The target is an Archease domain-containing protein.

Target sequence: MKAKQYQEFEIVPQDEHTHLRVRGSTVQDLFRNTLAGMAAFLSPDAATSPTQGRKITQEIMVRAVDISSLLVEFISRVLAEQEARGAVFTQSAFRTFGDNFLDADITGIRVEEPAAEIRAVSYADVDIKKNPDTGMFETTLVFET

Starting binder sequence: MTLEEKLAAMRERHVRVLVKKYGPEKEAEVRAIIAAAKPKTIDEMRELLLEIADYLERERAAQ

Predicted starting complex, target first:
């Protein structure tokens, strides 16, 4: 149990919103792990057992004023693409990644009935920091559910 | 959160970010630009904030 304190994400459900604590050894890993954590909340089966027959890949490009805002914009754009396509995205591959811009392929599966819904991602608590004890980049996101 | 509350949160976070990056003397100018533009949607606010950041970066680069 405690040997896993370096988990990539932790889902903390509450009544009307859910907190996602995320970590990554690089900032890009943090972004990938945020997507994976959100997917695990939305559809645990999709996150653990991707199926080939319903696979979907989509390119997205996102701009923001700083790296923490970029994470919120990235996740918000993923949510919009999921709604438009009826899918849960579980992985991302970055072609370009900087503090203010990213270009990514996101890959996931089409789903008809996700286990949960996310209405929005809050800007309020997102602040990516490097933890001096672990060397990991960390933040918390708040999902409106 | 209502749309107005979401816009306010987005505004306040970005003002903090821009002030940290470009200096506290820019706060009044950034707030005045947002107040004059009166963005009414999340998309309008996002585009406005990106335009402000681009402007401030050009100004810094010219110094």
């Amino acid at each position: 149990m405690k040997a896993k304190q370096y988990q990539e994400f932790e889902i903390v459900p509450q009544d009307e919103h859910t907190h996602l604590r995320v970590r990554g050894s690089t900032v890009q890993d943090l972004f990938r792990n945020t997507l994976a954590g959100m997917a695990a909340f939305l559809s645990p089966d999709a996150a653990t057992s991707p199926t080939q027959g319903r696979k979907i890949t989509q390119e997205i490009m996102v701009r923001a004023v700083d790296i923490s805002s970029l994470l919120v914009e990235f996740i918000s754009r993923v949510l919009a693409e999921q709604e438009a396509r009826g899918a849960v995205f579980t992985q991302s591959a970055f072609r370009t990644f900087g503090d203010n811009f990213l270009d990514a392929d996101i890959t996931g599966i089409r789903v008809e009935e996700p286990a949960a819904e996310i209405r929005a991602v809050s800007y309020a608590d997102v602040d990516i920091k490097k933890n001096p004890d672990t060397g990991m980049f960390e933040t918390t996101l708040v999902f409106e559910t | 959160m209502t749309l107005e509350e979401k816009l306010a949160a987005m505004r306040e976070r970005h003002v903090r970010v821009l002030v940290k990056k470009y200096g506290p003397e820019k706060e009044a100018e950034v707030r005045a630009i947002i107040a004059a533009a009166k963005p009414k949607t999340i998309d309008e606010m996002r585009e406005l904030l990106l335009e402000i950041a681009d402007y401030l970066e050009r100004e810094r680069a010219a110094q």

Every structure and outcome here is a computed prediction, and none has been measured.

Problem: Does glutamate in place of the binder's Ala9 tend to improve or spoil binding?

Solution: It tends to improve predicted binding. Ala9, in helix 1, has no steady partner, whereas glutamate hydrogen-bonds to the target's Ser122 and the backbone of Tyr123, and rests against Tyr123 and Ala124. The binder's Arg13 also gains a bond to that backbone. The longer side chain seems to reach a loop that alanine cannot. This design becomes the baseline, the best so far, on which the next step builds.

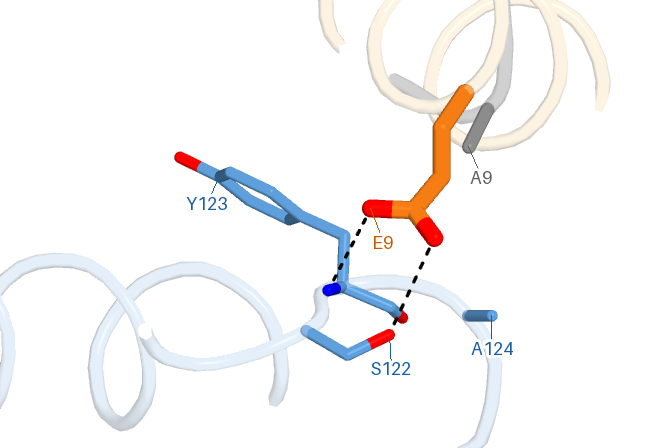
Glutamate (orange) in place of Ala9 (gray), with the target's Ser122, Tyr123 and Ala124 in blue. Throughout, dashed lines are the polar contacts of just the one model drawn; the text follows the consensus of the predictions, so the two can differ.

Problem: Does the variant with glutamine in place of Ala53 lose affinity?

Solution: Yes, much of the predicted affinity is lost, and the baseline stays. Both side chains lie against the target's Val65 from helix 3, so the contacts alone do not explain it. Perhaps a larger, polar group fits poorly beside valine.

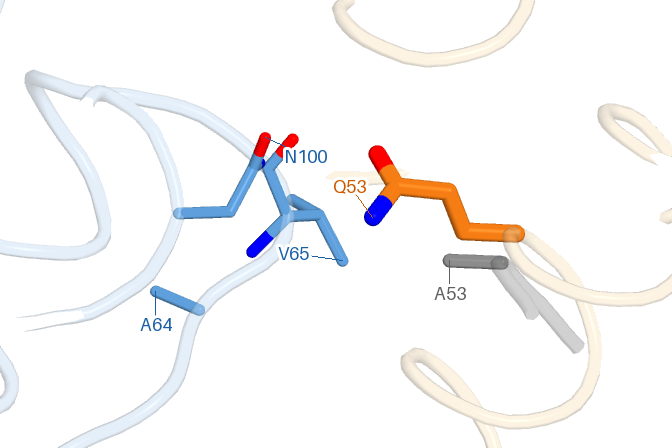
Glutamine in place of Ala53, with the target's Ala64, Val65 and Asn100.

Problem: Would asparagine in place of Arg46 bind better or worse than the baseline?

Solution: Far worse, by prediction. Arg46, in helix 3, forms a salt bridge with the target's Glu73. Asparagine still touches Glu73 and bonds to the backbone of the target's Arg63, but that bridge goes, as does the one between the binder's Asp54 and Arg63. Other contacts shift both ways. Asparagine may be too short here, and arginine stays.

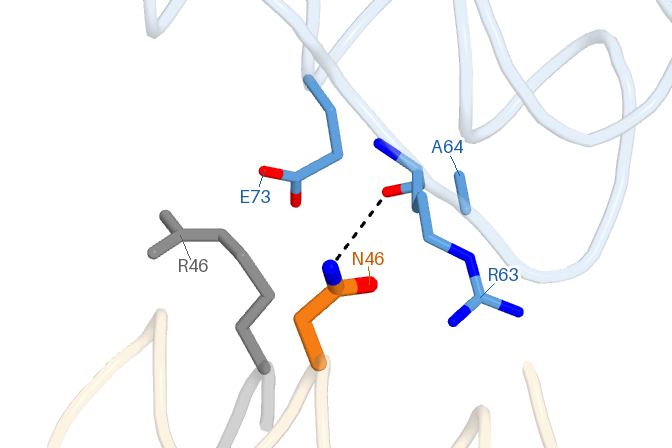
Asparagine in place of Arg46, with the target's Arg63, Ala64 and Glu73.

Problem: Does lysine in place of Glu9 impair binding?

Solution: Yes, modelled binding is severely impaired, so glutamate stays. The hydrogen bonds to the target's Ser122 and Tyr123 vanish, and lysine only grazes Ala124. The binder's Val17 also leaves the target's Val65. A positive tip apparently does not settle against this loop.

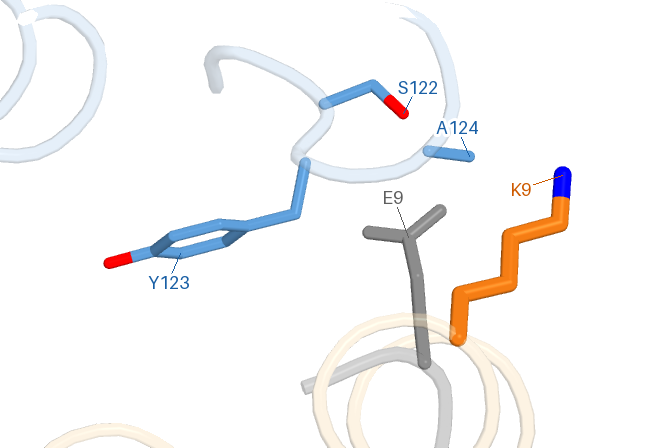
Lysine in place of Glu9, with the target's Ser122, Tyr123 and Ala124.

Problem: So if we put alanine in place of Leu49, does binding go down?

Solution: No, predicted binding goes up, and the mutation joins the baseline. Either residue, in helix 3, only brushes the target's Val65. Elsewhere, the binder's Arg13 gains contact with the target's Ser68, while Ala53 loses touch with Val65. Trimming the side chain may let the helices settle differently, but the contacts give no clear cause.

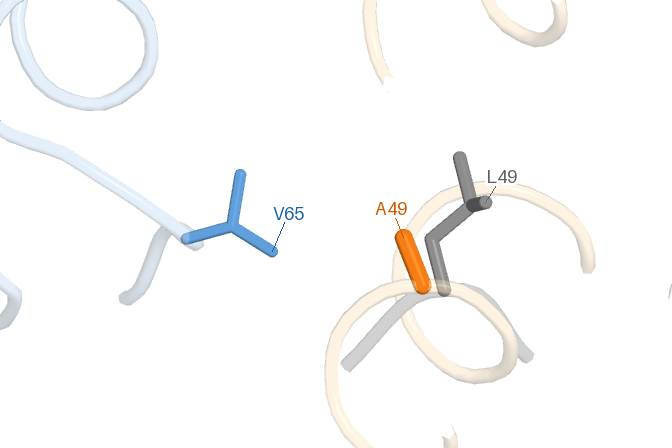
Alanine in place of Leu49, with the target's Val65.

Problem: Does tyrosine in place of Arg13 tend to improve or spoil binding?

Solution: It tends to improve computed binding, and is carried forward. Arginine, in helix 1, makes a salt bridge with the target's Asp66 and hydrogen bonds to Ser69 and the backbones of Tyr123 and Val126. Tyrosine instead hydrogen-bonds to Asp66 and the Ser69 backbone, lying against both residues and Tyr123. The binder's His14 also gains contact with Tyr123. A rigid ring with a polar tip seems to suit this partly aromatic, partly polar patch better than a flexible charge.

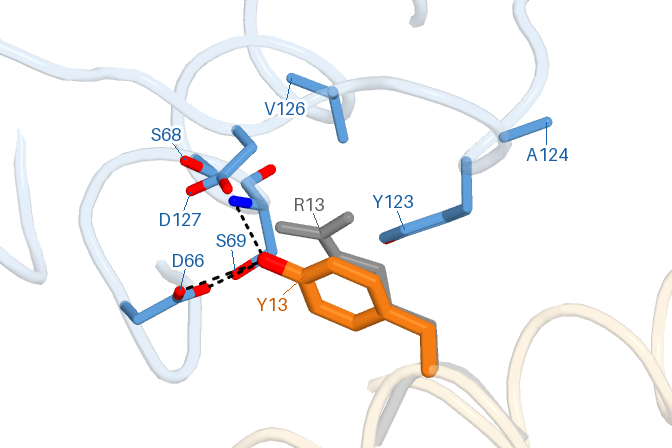
Tyrosine in place of Arg13, with target residues including Asp66, Ser69, Tyr123 and Val126.

Problem: Does the variant with proline in place of Ala49 lose affinity?

Solution: Yes, predicted affinity falls steeply, and alanine stays. The faint contact with the target's Val65 is unchanged, but the binder's Tyr13 no longer leans on the target's Asp66. Proline lacks the backbone amide hydrogen that a helix uses, so it probably distorts helix 3.

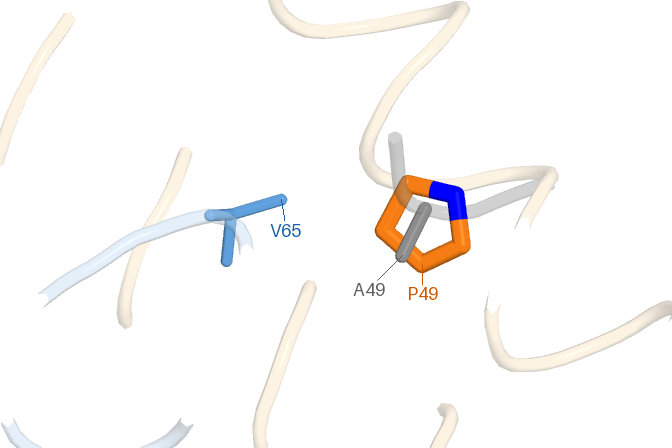
Proline in place of Ala49, with the target's Val65.

Problem: Would isoleucine in place of Val15 bind better or worse than the baseline?

Solution: Neither; the prediction is about the same. This helix 1 position makes no steady target contact with either side chain, so the extra carbon presumably has nothing to meet. Valine stays.

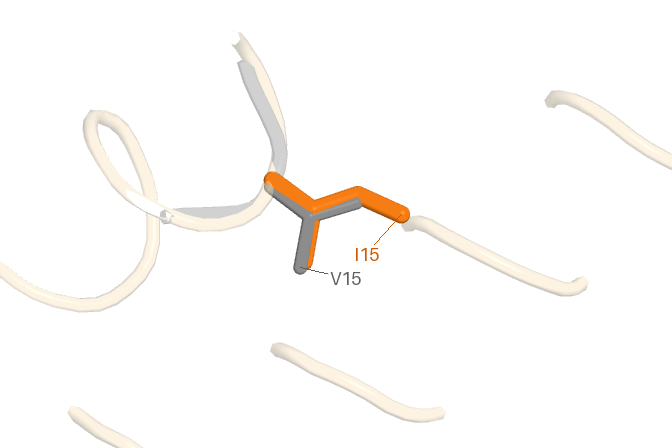
Isoleucine in place of Val15, with no target residue near enough to draw.

Problem: Does asparagine in place of Tyr13 impair binding?

Solution: Yes, predicted binding is badly impaired. Asparagine bonds to the target's Ser69 and touches Tyr123 but loses Asp66, while the binder's His14 and Ala53 come away from the target's Val65. Both tyrosine and arginine span the gap from Asp66 to Tyr123, which suggests that reach matters. Tyrosine stays.

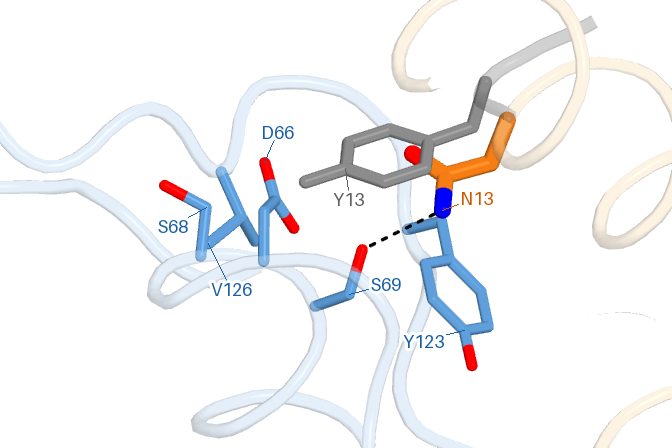
Asparagine in place of Tyr13, with target residues including Asp66, Ser69 and Tyr123.

Problem: So if we put phenylalanine in place of Leu50, does binding go down?

Solution: Yes, computed binding drops sharply. From helix 3, leucine nestles against the target's Arg63, Ala64 and Val65, whereas phenylalanine keeps only Ala64. Both are hydrophobic, so shape is the likely cause, with the flat ring unable to follow this surface. Leucine stays.

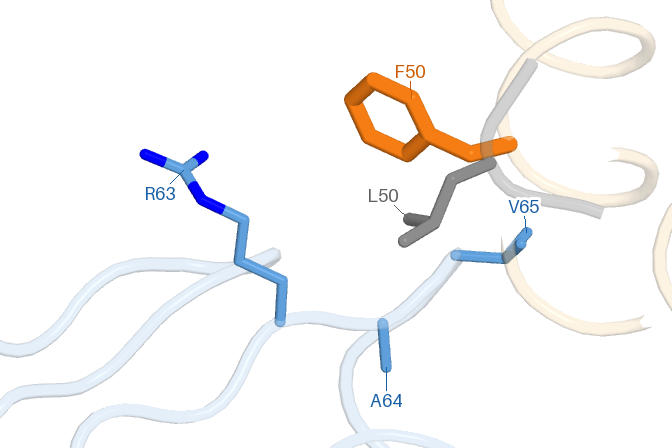
Phenylalanine in place of Leu50, with the target's Arg63, Ala64 and Val65.

Problem: Does histidine in place of Met1 tend to improve or spoil binding?

Solution: It seems to do neither in the prediction. Histidine sits more fully against the target's Glu144, which methionine only skims, but a contact from a loose chain end may be worth little. The baseline stands.

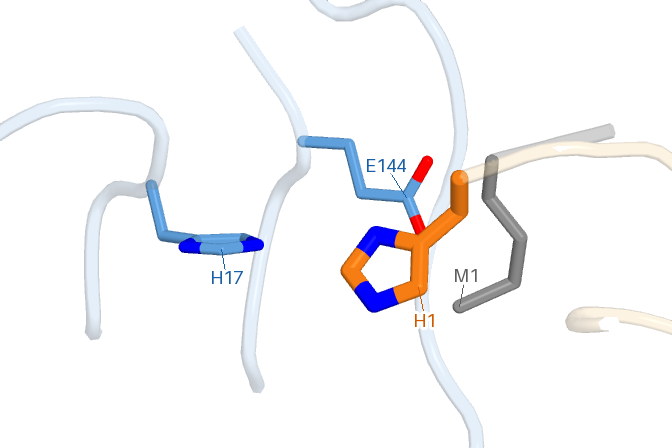
Histidine in place of Met1, with the target's His17 and Glu144.

Problem: Does the variant with methionine in place of Glu9 lose affinity?

Solution: No, predicted affinity is preserved. Methionine gives up the hydrogen bonds to the target's Ser122 and Tyr123 but lies along Tyr123 and Ala124. Nonpolar contact apparently compensates, so a negative charge is not essential. With no gain, glutamate stays.

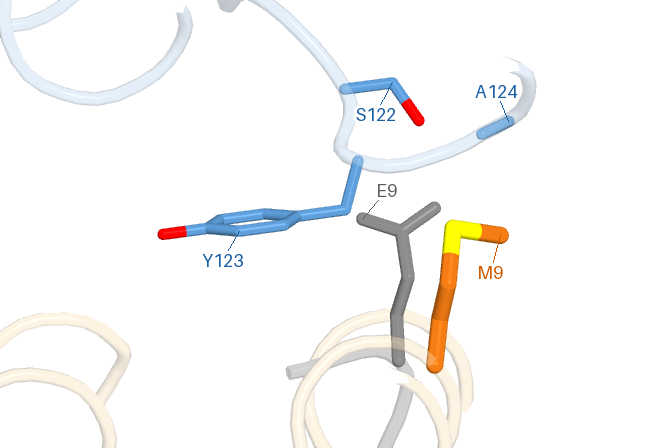
Methionine in place of Glu9, with the target's Ser122, Tyr123 and Ala124.

Problem: Would tyrosine in place of Lys6 bind better or worse than the baseline?

Solution: Better, by prediction, and it becomes the new baseline. Lysine, in helix 1, hardly reaches the target's Val121. Tyrosine covers Ala120, Val121 and Tyr123 and hydrogen-bonds to the Val121 backbone, while the binder's Met1 settles against the target's Glu144. The ring probably helps by burying nonpolar surface while its hydroxyl pairs with the strand.

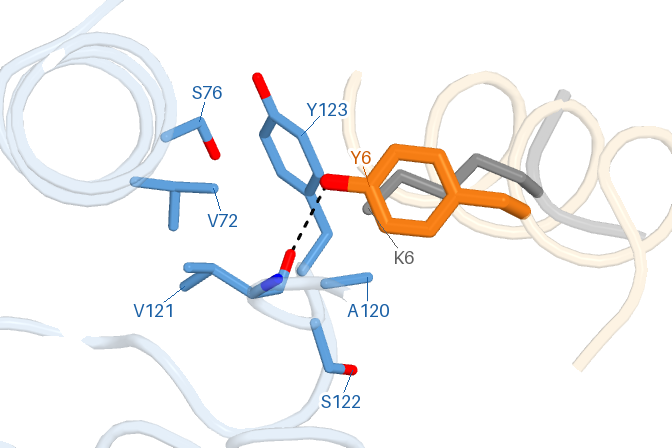
Tyrosine in place of Lys6, with target residues including Ala120, Val121 and Tyr123.

Problem: Does lysine in place of Glu47 impair binding?

Solution: No, modelled binding is left intact. Neither residue holds a target contact from this helix 3 position. The binder's Asp54 gains a salt bridge with the target's Arg63, while Met1 and Leu50 lose the target's Glu144 and Val65, respectively. These shifts may cancel, and the baseline stands.

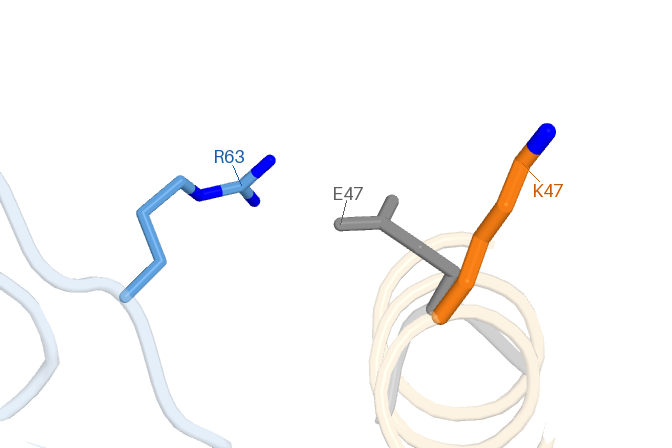
Lysine in place of Glu47, with the target's Arg63.

Problem: So if we put asparagine in place of Met1, does binding go down?

Solution: No, predicted binding holds steady. Asparagine adds a hydrogen bond to the target's Glu144, but the binder's Glu9 now lies near that same negative charge, possibly offsetting it. Methionine stays.

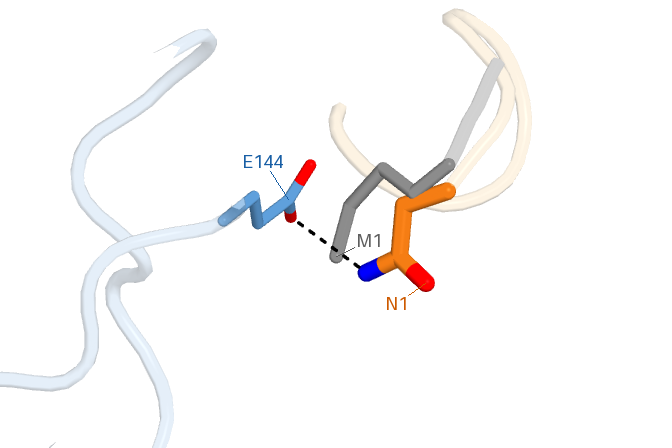
Asparagine in place of Met1, with the target's Glu144.

Problem: Does glutamine in place of Leu18 tend to improve or spoil binding?

Solution: It seems to do neither to computed binding. Both residues only graze the target's Val65 from helix 1, so polarity probably matters little at this fringe. Leucine stays.

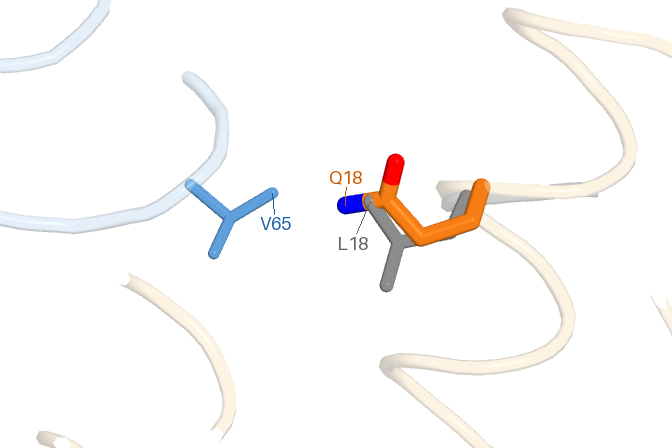
Glutamine in place of Leu18, with the target's Val65.

Problem: With Tyr6 now in the binder, does histidine in place of Met1 cost affinity?

Solution: No, predicted affinity is again preserved. Histidine keeps the contact with the target's Glu144 and adds hydrogen bonds through its backbone and side chain. Water may compete for such bonds at a chain end, and this step leaves the baseline unchanged.

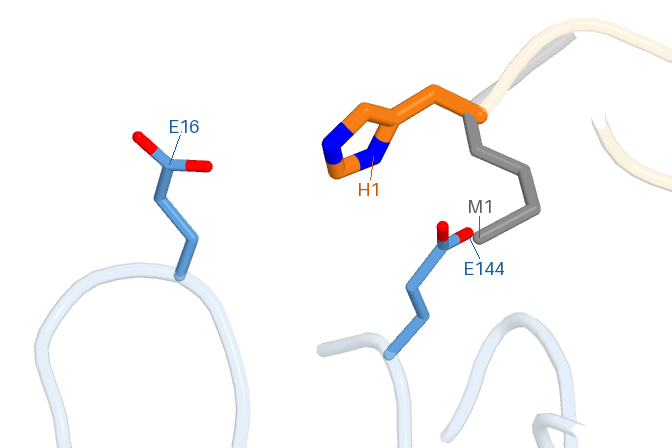
Histidine in place of Met1, with the target's Glu16 and Glu144.

Problem: Would isoleucine in place of Glu9 bind better or worse than the baseline?

Solution: Far worse, by prediction, so glutamate and its bonds to the target's Ser122 and Tyr123 stay. The variant cannot be placed reliably on the target, leaving its contacts unknown. Since methionine is tolerated, branching next to the backbone is a likelier culprit than lost charge.

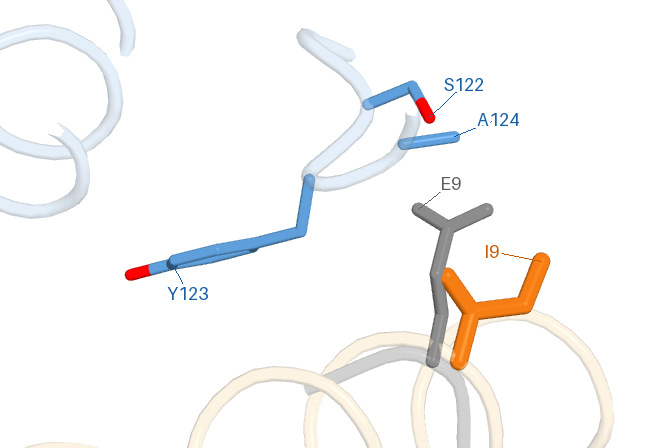
Isoleucine in place of Glu9, laid onto the earlier design's pose, with the target's Ser122, Tyr123 and Ala124.

Problem: Does tyrosine in place of Arg46 impair binding?

Solution: No, predicted binding is left intact. Tyrosine loses the salt bridge with the target's Glu73 but rests against both Glu73 and Arg63 and bonds to the Arg63 backbone. Asparagine makes that bond too and fares far worse, so the ring's bulk may be what compensates. Arginine stays.

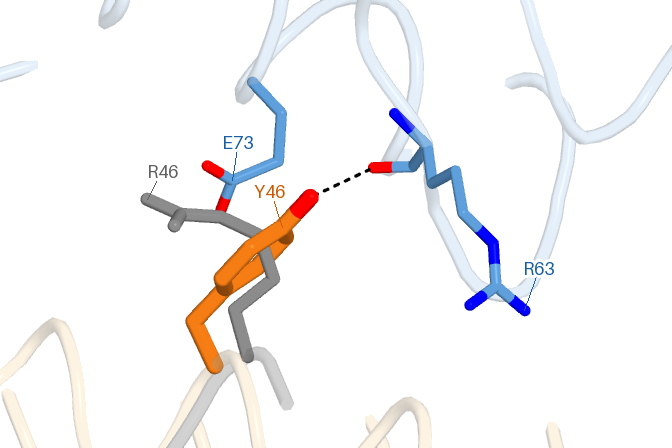
Tyrosine in place of Arg46, with the target's Arg63 and Glu73.

The best design carries tyrosine in place of Lys6, glutamate in place of Ala9, tyrosine in place of Arg13 and alanine in place of Leu49. It is predicted to bind far better than the start, with a confidently modelled interface.

Final binder sequence: MTLEEYLAEMREYHVRVLVKKYGPEKEAEVRAIIAAAKPKTIDEMRELALEIADYLERERAAQ

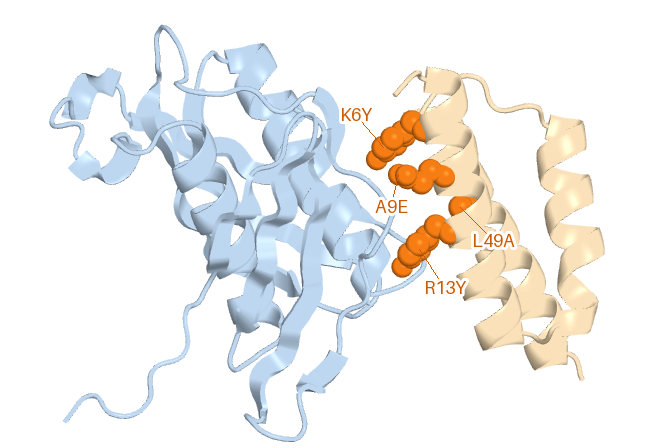
The whole final complex, with the target pale blue, the binder pale orange and the side chains that differ from the start as orange spheres.

The predictions favor a binder whose helix 1 gathers Tyr6, Glu9, Met10, Tyr13 and His14 around the target's Tyr123. Binder positions 6 and 13 do best with tyrosine, which combines broad contact with hydrogen bonding, to the target's Val121 in one case and Asp66 and Ser69 in the other. Position 9 accepts glutamate or methionine, but lysine and isoleucine are to be avoided, as is a short asparagine at 13.

On helix 3, the predictions favor a large arginine or tyrosine at 46 against the target's Glu73, leucine at 50 along Arg63 to Val65, and small alanines at 49 and 53 beside Val65. They weigh heavily against asparagine at 46, proline at 49, phenylalanine at 50 and glutamine at 53, and are indifferent to the mutations tried at the peripheral binder positions 1, 15, 18 and 47.